# Sequence changes in a nanobody directed at a nucleotidyltransferase family protein

Target, a nucleotidyltransferase family protein: MSIIAQLPLHLQLTHLRDVLSTNPTLVAVIHRAALLGLPNWYLAAGSLSQTIWNNVSGMPSDTGISDYDLVYHDASDLSYDAEDKRIQAGRALFADLGVDVEIRNQARVHLWYEQKHGVSCPPHGSTEAGIDSWISTSAMLGVRLESDGQWTVYAPRGLSDFFNMVARPNAVLGTREAYEKKARRWKRIWPKLQVEPWPASRKVSATFGLPEESASQSPVEISSQSR

Starting nanobody (the binder), numbered sequentially rather than by an antibody scheme: QVQLVETGGGLVQPGGSLRLSCAASGFPIEFYRMGWARQVPGKGLEWVSRIGSQGVEFYQDSVKGRFTISRDNAKSTVYLQMNSLKPEDTAVYYCAKMEGKEIGRNDLWGQGTQVTVSS

Structure prediction before any mutation:
């Protein structure tokens, strides 16, 4: 059990930046992403959790990480071409990093989600709403670099599970089969990962049954004091 | 129902070029990583190239600068342009719909197309 996982959240946030900074590719992606002008953006999901798991497990920082997810929210133009313009700018910007940096407008997800995943998706009103819908708590983490050098962190389920290497299903969208497929791949790379089963009930959990204001935690800025 | 069909293989002299095509049906390729692997005679299966859903290209060191992967999502087709071909490029080339970040056993594979480079 990780010592960091037992700390209060504000101390965990201090350690989070130090741990994520052990992956120089991740740091490069965050710093360059800030140049794209993406509204309400985060570097999010698997690259963050996997960097933490590598650190906790004593593995090389980039073990099992070949892509990085940049998410943003811009409802002003939902066209394919508007998103593609930003994707192409990112492709040029990250060309030398040797990793796939995927860029996705969370305002457009409902337009293609069913074609790819076989279930309908409601429109997301924010980047955070997109993150809140992801299939596993292990993906529900985002960071952004602010113009003053601080990081803003969105961690709607806190940080303890990441440092304890626990993955739980988030049965808002997606399927048991999709979750279990991802979990099998994770368990192969990180054998210490504790994977909670997909719920037997189809009802949405009480976690998302809270009033909408309390179900989405506000992003938290963290200083660069760990530097 | 989900299928990949490779074409464009053949016999070519060293230094020549071929363009392989991979026609996909039964799924929208734009959401998936796609790739090429090859079975070299007397050796195991090895990856050649892969392309991300947003077009980022990766190459094995032995083919960098000579091969180019591309995708045409509207035609559901992935291409491998192979230039400056060498005898060691002789192999059966397979297209893959990638389930993960690396080409592997659990991916969807085509039947393959033979490329032979000899004088």
């Amino acid at each position: 059990m990780s010592i960091i996982a037992q700390l209060p959240l504000h101390l965990q946030l201090t350690h989070l930046r130090d741990v994520l900074s052990t992956n120089p590719t991740l740091v490069a992606v965050i710093h360059r992403a800030a140049l794209l002008g993406l509204p309400n953006w985060y570097l999010a999901a698997g690259s963050l959790s996997q960097t933490i798991w590598n650190n906790v497990s004593g593995m090389p920082s980039d073990t099992g990480i070949s892509d990085y997810d940049l998410v943003y929210h811009d409802a002003s133009d939902l066209s394919y071409d508007a998103e593609d313009k930003r994707i192409q700018a990112g492709r040029a910007l990250f060309a030398d990093l040797g990793v796939d940096v995927e860029i996705r407008n969370q305002a457009r997800v409902h337009l293609w989600y069913e074609q790819k995943h076989g279930v309908s998706c409601p429109p997301h009103g924010s980047t955070e709403a997109g993150i809140d819908s992801w299939i596993s708590t292990s993906a529900m983490l985002g960071v952004r670099l602010e113009s003053d050098g601080q990081w803003t962190v969105y961690a709607p389920r806190g940080l303890s599970d990441f440092f304890n290497m626990v993955a739980r299903p988030n049965a808002v969208l997606g399927t048991r089969e999709a979750y279990e497929k991802k979990a099998r791949r994770w368990k192969r790379i990180w054998p210490k990962l504790q994977v909670e089963p997909w719920p037997a009930s189809r009802k949405v959990s009480a976690t998302f049954g809270l009033p909408e204001e309390s179900a989405s935690q506000s992003p938290v800025e963290i200083s660069s004091q760990s530097r | 129902q989900v299928q990949l069909v490779e074409t464009g293989g053949g016999l070519v002299q060293p230094g020549g070029s071929l363009r392989l095509s991979c026609a996909a049906s039964g799924f929208p390729i734009e959401f998936y990583r796609m790739g090429w692997a090859r079975q070299v005679p007397g050796k195991g299966l090895e990856w050649v190239s892969r392309i991300g859903s947003q077009g980022v290209e990766f190459y094995q060191d032995s083919v960098k600068g000579r091969f180019t992967i591309s995708r045409d999502n509207a035609k559901s087709t992935v291409y491998l342009q192979m230039n400056s071909l060498k005898p060691e490029d002789t192999a059966v080339y397979y297209c893959a719909k990638m389930e993960g970040k690396e080409i592997g056993r659990n991916d969807l594979w085509g039947q393959g197309t033979q490329v032979t480079v000899s004088s």

All structures and effects described here are predictions, and none rests on a binding measurement.

## 1. Mutant E30I

In the model, E30I appears to leave affinity for the target higher. Neither Glu30 nor Ile30, in the binder's CDR1, holds a lasting contact with the target, so the contacts do not explain the gain. The mutant becomes the incumbent, the best design so far and the basis for the next change.

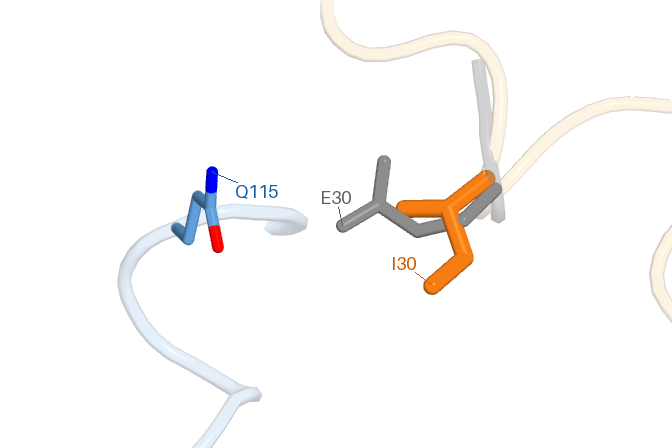
E30I near target Gln115, with the old side chain in gray, the new one in orange and the target residue in blue. Each close-up shows one of several predicted models, with close polar atoms joined by dashes; the description keeps to bonds found in a majority of the models.

## 2. Mutant I103L

In terms of predicted binding, I103L is neither a gain nor a loss relative to the incumbent. This CDR3 position forms no persistent target contact with either of these similar aliphatic side chains. The incumbent keeps Ile103.

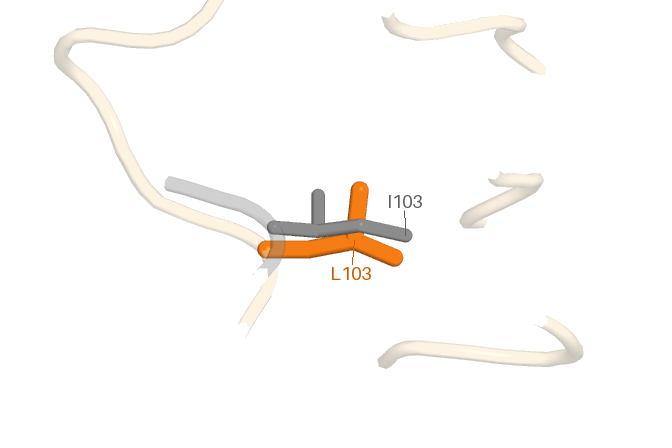
I103L, with no target residue near enough to be drawn.

## 3. Mutant G55L

The computed outcome of G55L for engagement of the target is a large loss. The backbone of CDR2 Gly55 hydrogen-bonds to target Arg91, whereas the mutant cannot be placed reliably on the target. A branched, nonpolar side chain may be unsuited to this charged site, although no dependable structure supports that inference. Gly55 stays.

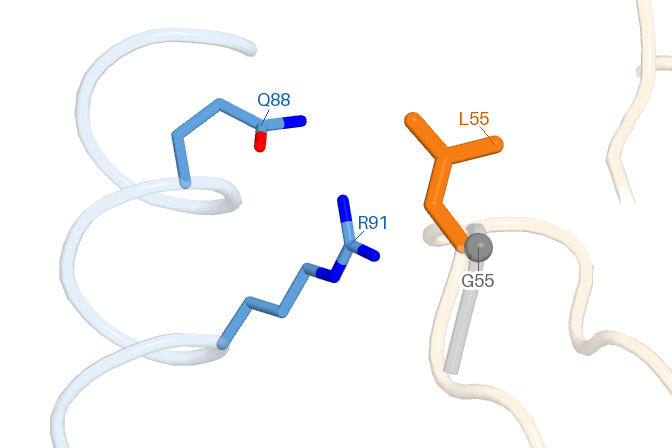
G55L beside target Gln88 and Arg91.

## 4. Mutant K101L/R105P

The affinity of K101L/R105P is estimated to be higher than the incumbent's. In CDR3, Lys101 lies against target Ser66, and Leu101 extends this contact to Ile65. Binder Pro105 rests on target Arg188, where Arg105 had no stable partner. Removing a positive charge near this basic helix may help, but the two changes cannot be separated.

Elsewhere, binder Arg33 gains a hydrogen bond to target Ser66, and binder Lys97 approaches the like charge of target Lys181. Target Arg91 loses a salt bridge with binder Glu57 and gains contact with binder Val56. Both changes are carried forward.

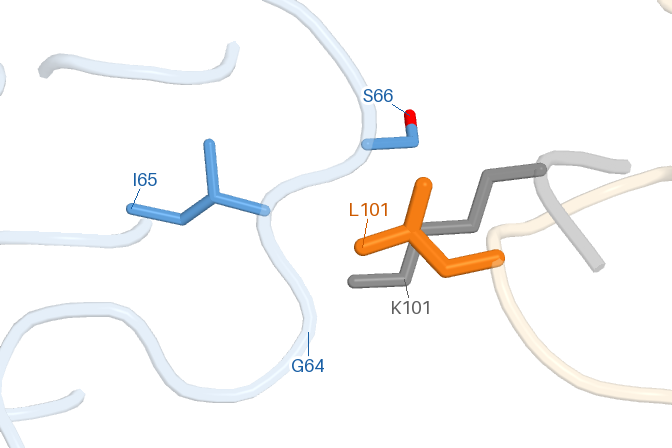
K101L beside target Gly64, Ile65 and Ser66.

## 5. Mutant R33T

R33T would seem to leave predicted affinity about where it was. CDR1 Arg33 hydrogen-bonds to target Ser66 and forms a salt bridge with Asp67, while Thr33 only grazes target Asp100. These polar bonds may contribute little net energy, perhaps because they replace bonds to water. Arg33 is retained.

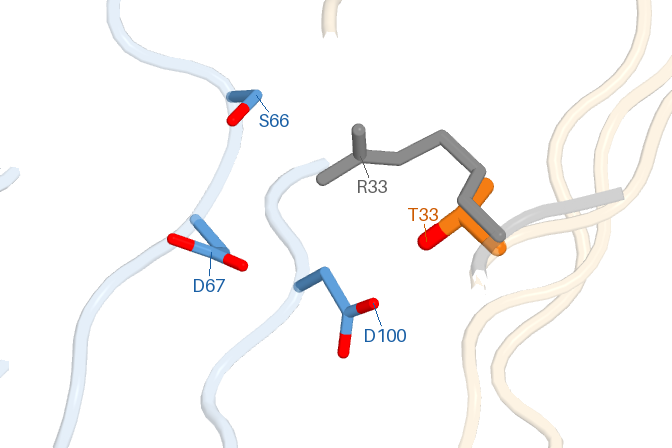
R33T with target Ser66, Asp67 and Asp100.

## 6. Mutant Q54R/L101S

For modelled binding, Q54R/L101S is a large step backward. CDR2 Gln54 fits against target Ile87 and Glu102 and hydrogen-bonds to the backbone of target Ile103. Arg54 instead bonds to target Tyr80, Glu83, Asp84 and Gln88, but lies near the positive target residues Arg104 and Arg108. Binder Ser101 contacts target Ser66 and Asp67, leaving Ile65.

The nanobody shifts, and its Ser53 and Val56 lose target Glu102 and Asp100, respectively. New salt bridges apparently fail to offset the disturbed fit, though neither change can be blamed alone. Neither is kept.

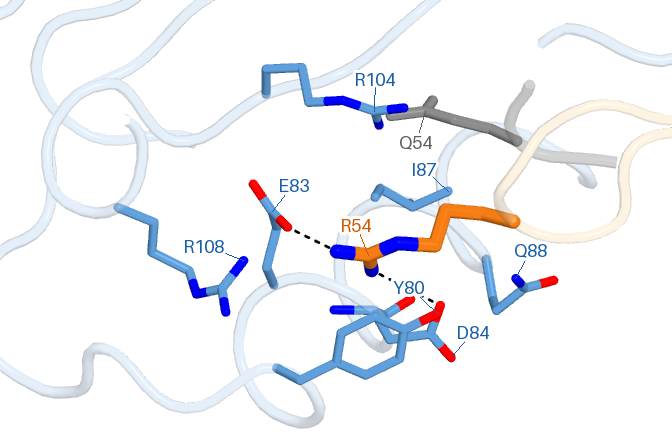
Q54R among target Tyr80, Glu83, Asp84, Ile87, Gln88, Arg104 and Arg108.

## 7. Mutant N106D

The predicted result of N106D is improved engagement of the target. CDR3 Asn106 merely brushes target Arg184, whereas Asp106 forms salt bridges with Arg184 and Arg188 and lies against Lys181. The two side chains are nearly the same size, so charge complementarity with this basic helix is the likely cause. Asp106 enters the incumbent.

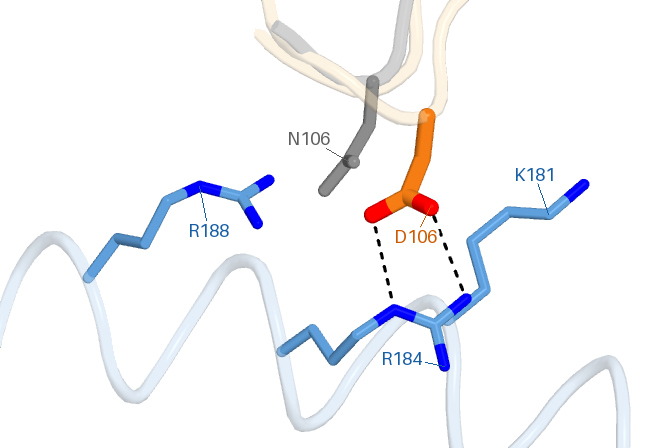
N106D with target Lys181, Arg184 and Arg188.

## 8. Mutant G104D

The affinity of G104D is estimated to be close to the incumbent's. CDR3 Gly104 has no regular partner, while Asp104 forms a salt bridge with target Arg188. Binder Arg33 also gains a hydrogen bond to the backbone of target Ser66. Since binder Asp106 already pairs with Arg188, another acid may add little by itself. The incumbent stands.

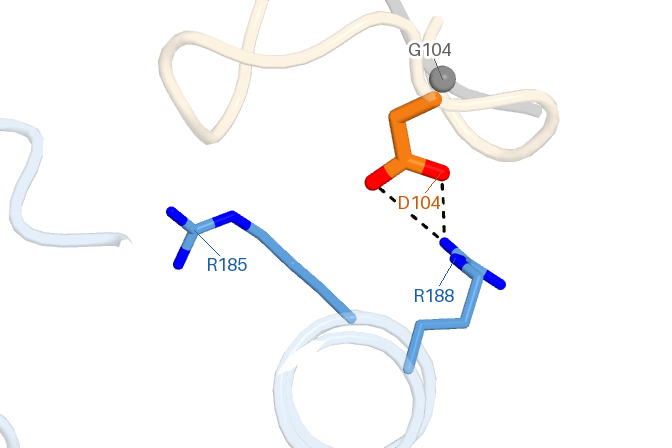
G104D beside target Arg185 and Arg188.

## 9. Mutant R33N/S53Y/G100E

R33N/S53Y/G100E appears to leave computed affinity far lower. Binder Asn33 loses the arginine's bonds to target Ser66 and Asp67. CDR2 Tyr53 preserves the serine's hydrogen bonds to target Glu102 and Arg104 and adds bulk against both. In CDR3, where Gly100 scarcely meets the target, Glu100 hydrogen-bonds to target Ser66 and contacts Arg185, but sits near acidic Asp67. Repulsion or crowding could be responsible, and none of the changes is adopted.

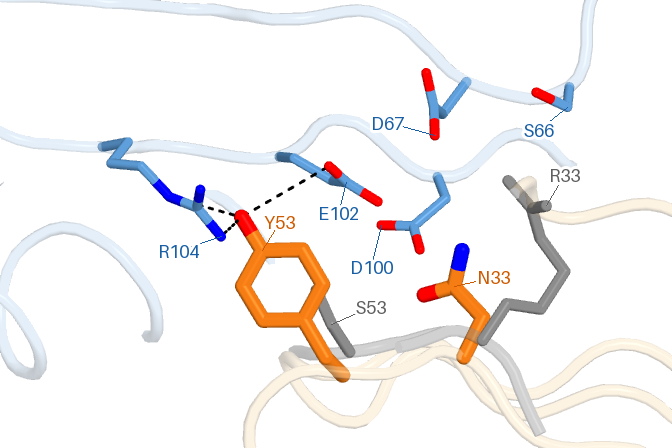
S53Y and R33N with target Ser66, Asp67, Asp100, Glu102 and Arg104.

## 10. Mutant L101K/I103L/G104D

In predicted binding, L101K/I103L/G104D is an improvement over the incumbent. The binder's restored Lys101 keeps the leucine's contacts with target Ile65 and Ser66, hydrogen-bonds to the Ile65 backbone, and bonds to Ser66 through its own backbone. Binder Asp104 rests on target Arg185 and pairs with Arg188. Binder Leu103 finds no lasting partner, and Arg33 loses its bond to target Ser66.

I103L and G104D each make little difference alone, which suggests a role for Lys101 or for the combination. All three changes are carried forward.

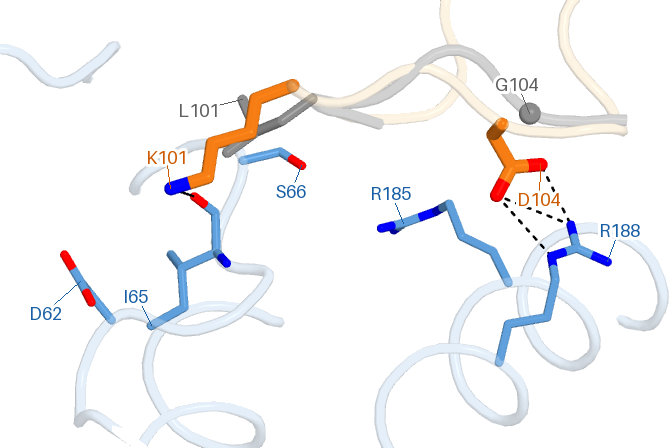
L101K and G104D with target Asp62, Ile65, Ser66, Arg185 and Arg188.

## 11. Mutant R33T/Q54L/F58L

The modelled effect of R33T/Q54L/F58L on engagement is a loss. Binder Thr33 lacks the salt bridge to target Asp67, which binder Arg50 takes up. Leu54 still meets target Ile87 and Glu102, but has no amide to bond with the target Ile103 backbone. CDR2 Leu58 covers target Gly98 and Val99 without reaching Asp100 as Phe58 does. Binder Glu99 also loses its salt bridge with target Lys181.

Because R33T alone is tolerated in an earlier incumbent, the CDR2 changes are the likelier cause. The mutant is set aside.

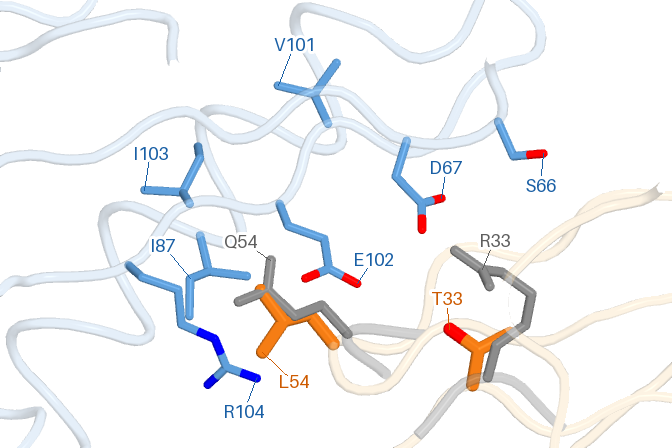
Q54L and R33T with target Asp67, Ile87, Glu102, Ile103 and Arg104.

## 12. Mutant G55E

G55E is estimated to have an affinity near the incumbent's. Binder Glu55 replaces the glycine's backbone hydrogen bond to target Arg91 with a salt bridge. The position can therefore accept a side chain, and the contrast with leucine suggests that a partner for the arginine matters. Gly55 remains.

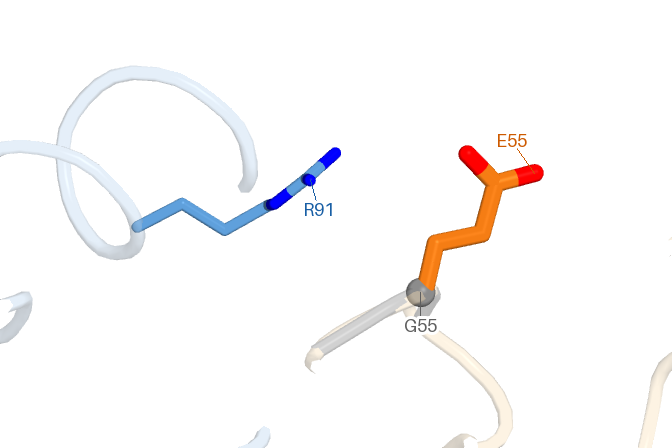
G55E next to target Arg91.

## 13. Mutant F31W

It would seem that F31W leaves predicted affinity essentially unchanged. CDR1 Phe31 nestles against target Trp112, Gln115 and Lys116, and Trp31 retains the contacts with Trp112 and Lys116. Either aromatic ring appears to suit this helix face. The incumbent keeps Phe31.

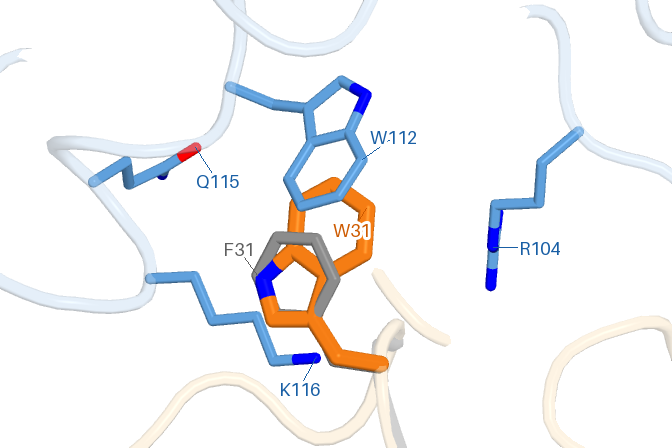
F31W with target Arg104, Trp112, Gln115 and Lys116.

## 14. Mutant S53T/V56Y

In computed binding, S53T/V56Y neither gains nor loses appreciable ground. Binder Thr53, a hydroxyl residue like serine, keeps the hydrogen bonds to target Glu102 and Arg104. CDR2 Tyr56 adds target Val101 to the valine's contacts with Arg91 and Asp100, and the backbone of binder Gln54 gains a bond to Arg91. The added contacts bring no evident benefit, and neither change is kept.

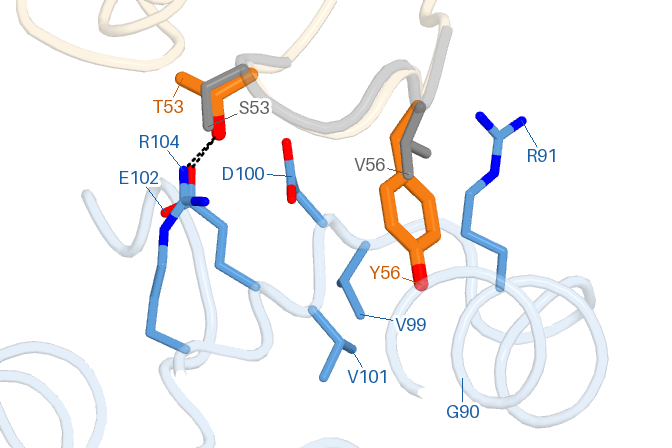
V56Y and S53T with target Arg91, Asp100, Val101, Glu102 and Arg104.

## 15. Mutant S53A

The expected outcome of S53A for engagement is little or no change. Binder Ala53 gives up the hydrogen bonds to target Glu102 and Arg104 and only skims those residues. The hydroxyl thus seems dispensable, even though it has partners. Ser53 stays.

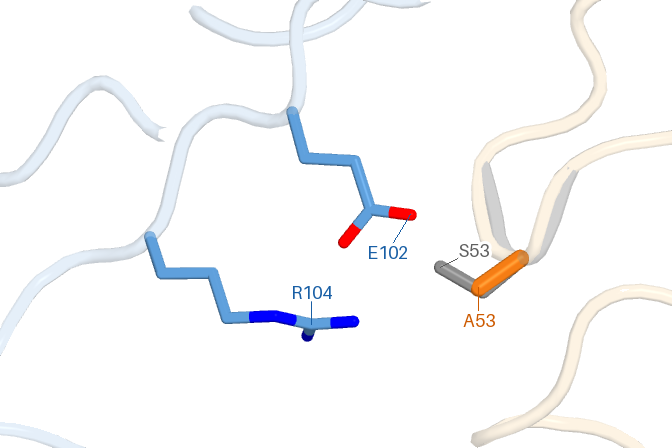
S53A beside target Glu102 and Arg104.

## 16. Mutant R33S/G52K

The affinity of R33S/G52K is estimated to be far below the incumbent's. Binder Ser33 loses the salt bridge to target Asp67. Where CDR2 Gly52 lightly touches target Asp100, Lys52 forms salt bridges with target Asp67, Asp100 and Glu102. Although further bonds appear in CDR1 and CDR3, binder Ser53 and Gln54 lose their interactions with target Glu102, and Val56 leaves target Asp100. The long lysine plausibly disrupts the seating of CDR2, but it is not tested alone. Neither change is adopted.

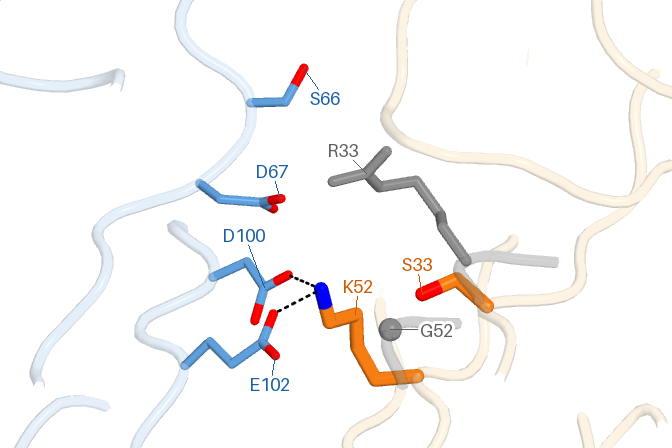
G52K and R33S with target Ser66, Asp67, Asp100 and Glu102.

## Final design and target preferences

The best design is mutant 10, which differs from the start by E30I/I103L/G104D/R105P/N106D. It is predicted to bind far better than the starting nanobody, and its interface is modelled with confidence.

Final sequence: QVQLVETGGGLVQPGGSLRLSCAASGFPIIFYRMGWARQVPGKGLEWVSRIGSQGVEFYQDSVKGRFTISRDNAKSTVYLQMNSLKPEDTAVYYCAKMEGKELDPDDLWGQGTQVTVSS

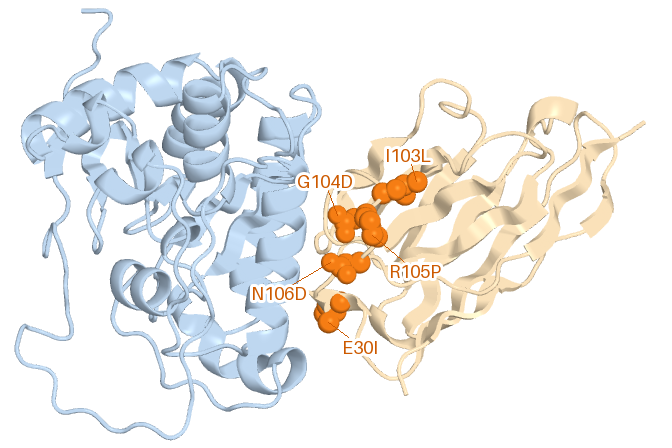
The final complex, with the target in pale blue, the binder in pale orange and side chains that differ from the start as orange spheres.

The predictions favor acidic CDR3 residues facing target Lys181, Arg184, Arg185 and Arg188. Binder Asp106 has the clearest support, with Glu99, Asp104 and the uncharged Pro105 sharing that surface, while Lys101 engages the target loop at Ile65 and Ser66. In CDR1, they favor an aromatic residue at 31 against target Trp112 and Lys116, and isoleucine over glutamate at 30, for unexplained reasons.

In CDR2, the favored arrangement follows target residues 98 to 104 closely, with a small Gly52, the Gln54 amide bonded to the target backbone, and hydrophobic contact from Val56 and Phe58. Binder position 55 accepts glycine or glutamate opposite target Arg91, and the side-chain bonds of binder Arg33 and Ser53 each appear optional. The predictions argue against leucine at 55, against combinations that replace Gln54 or put lysine at 52, and against R33N/S53Y/G100E. Extra salt bridges are not expected to compensate for a poorer CDR2 fit.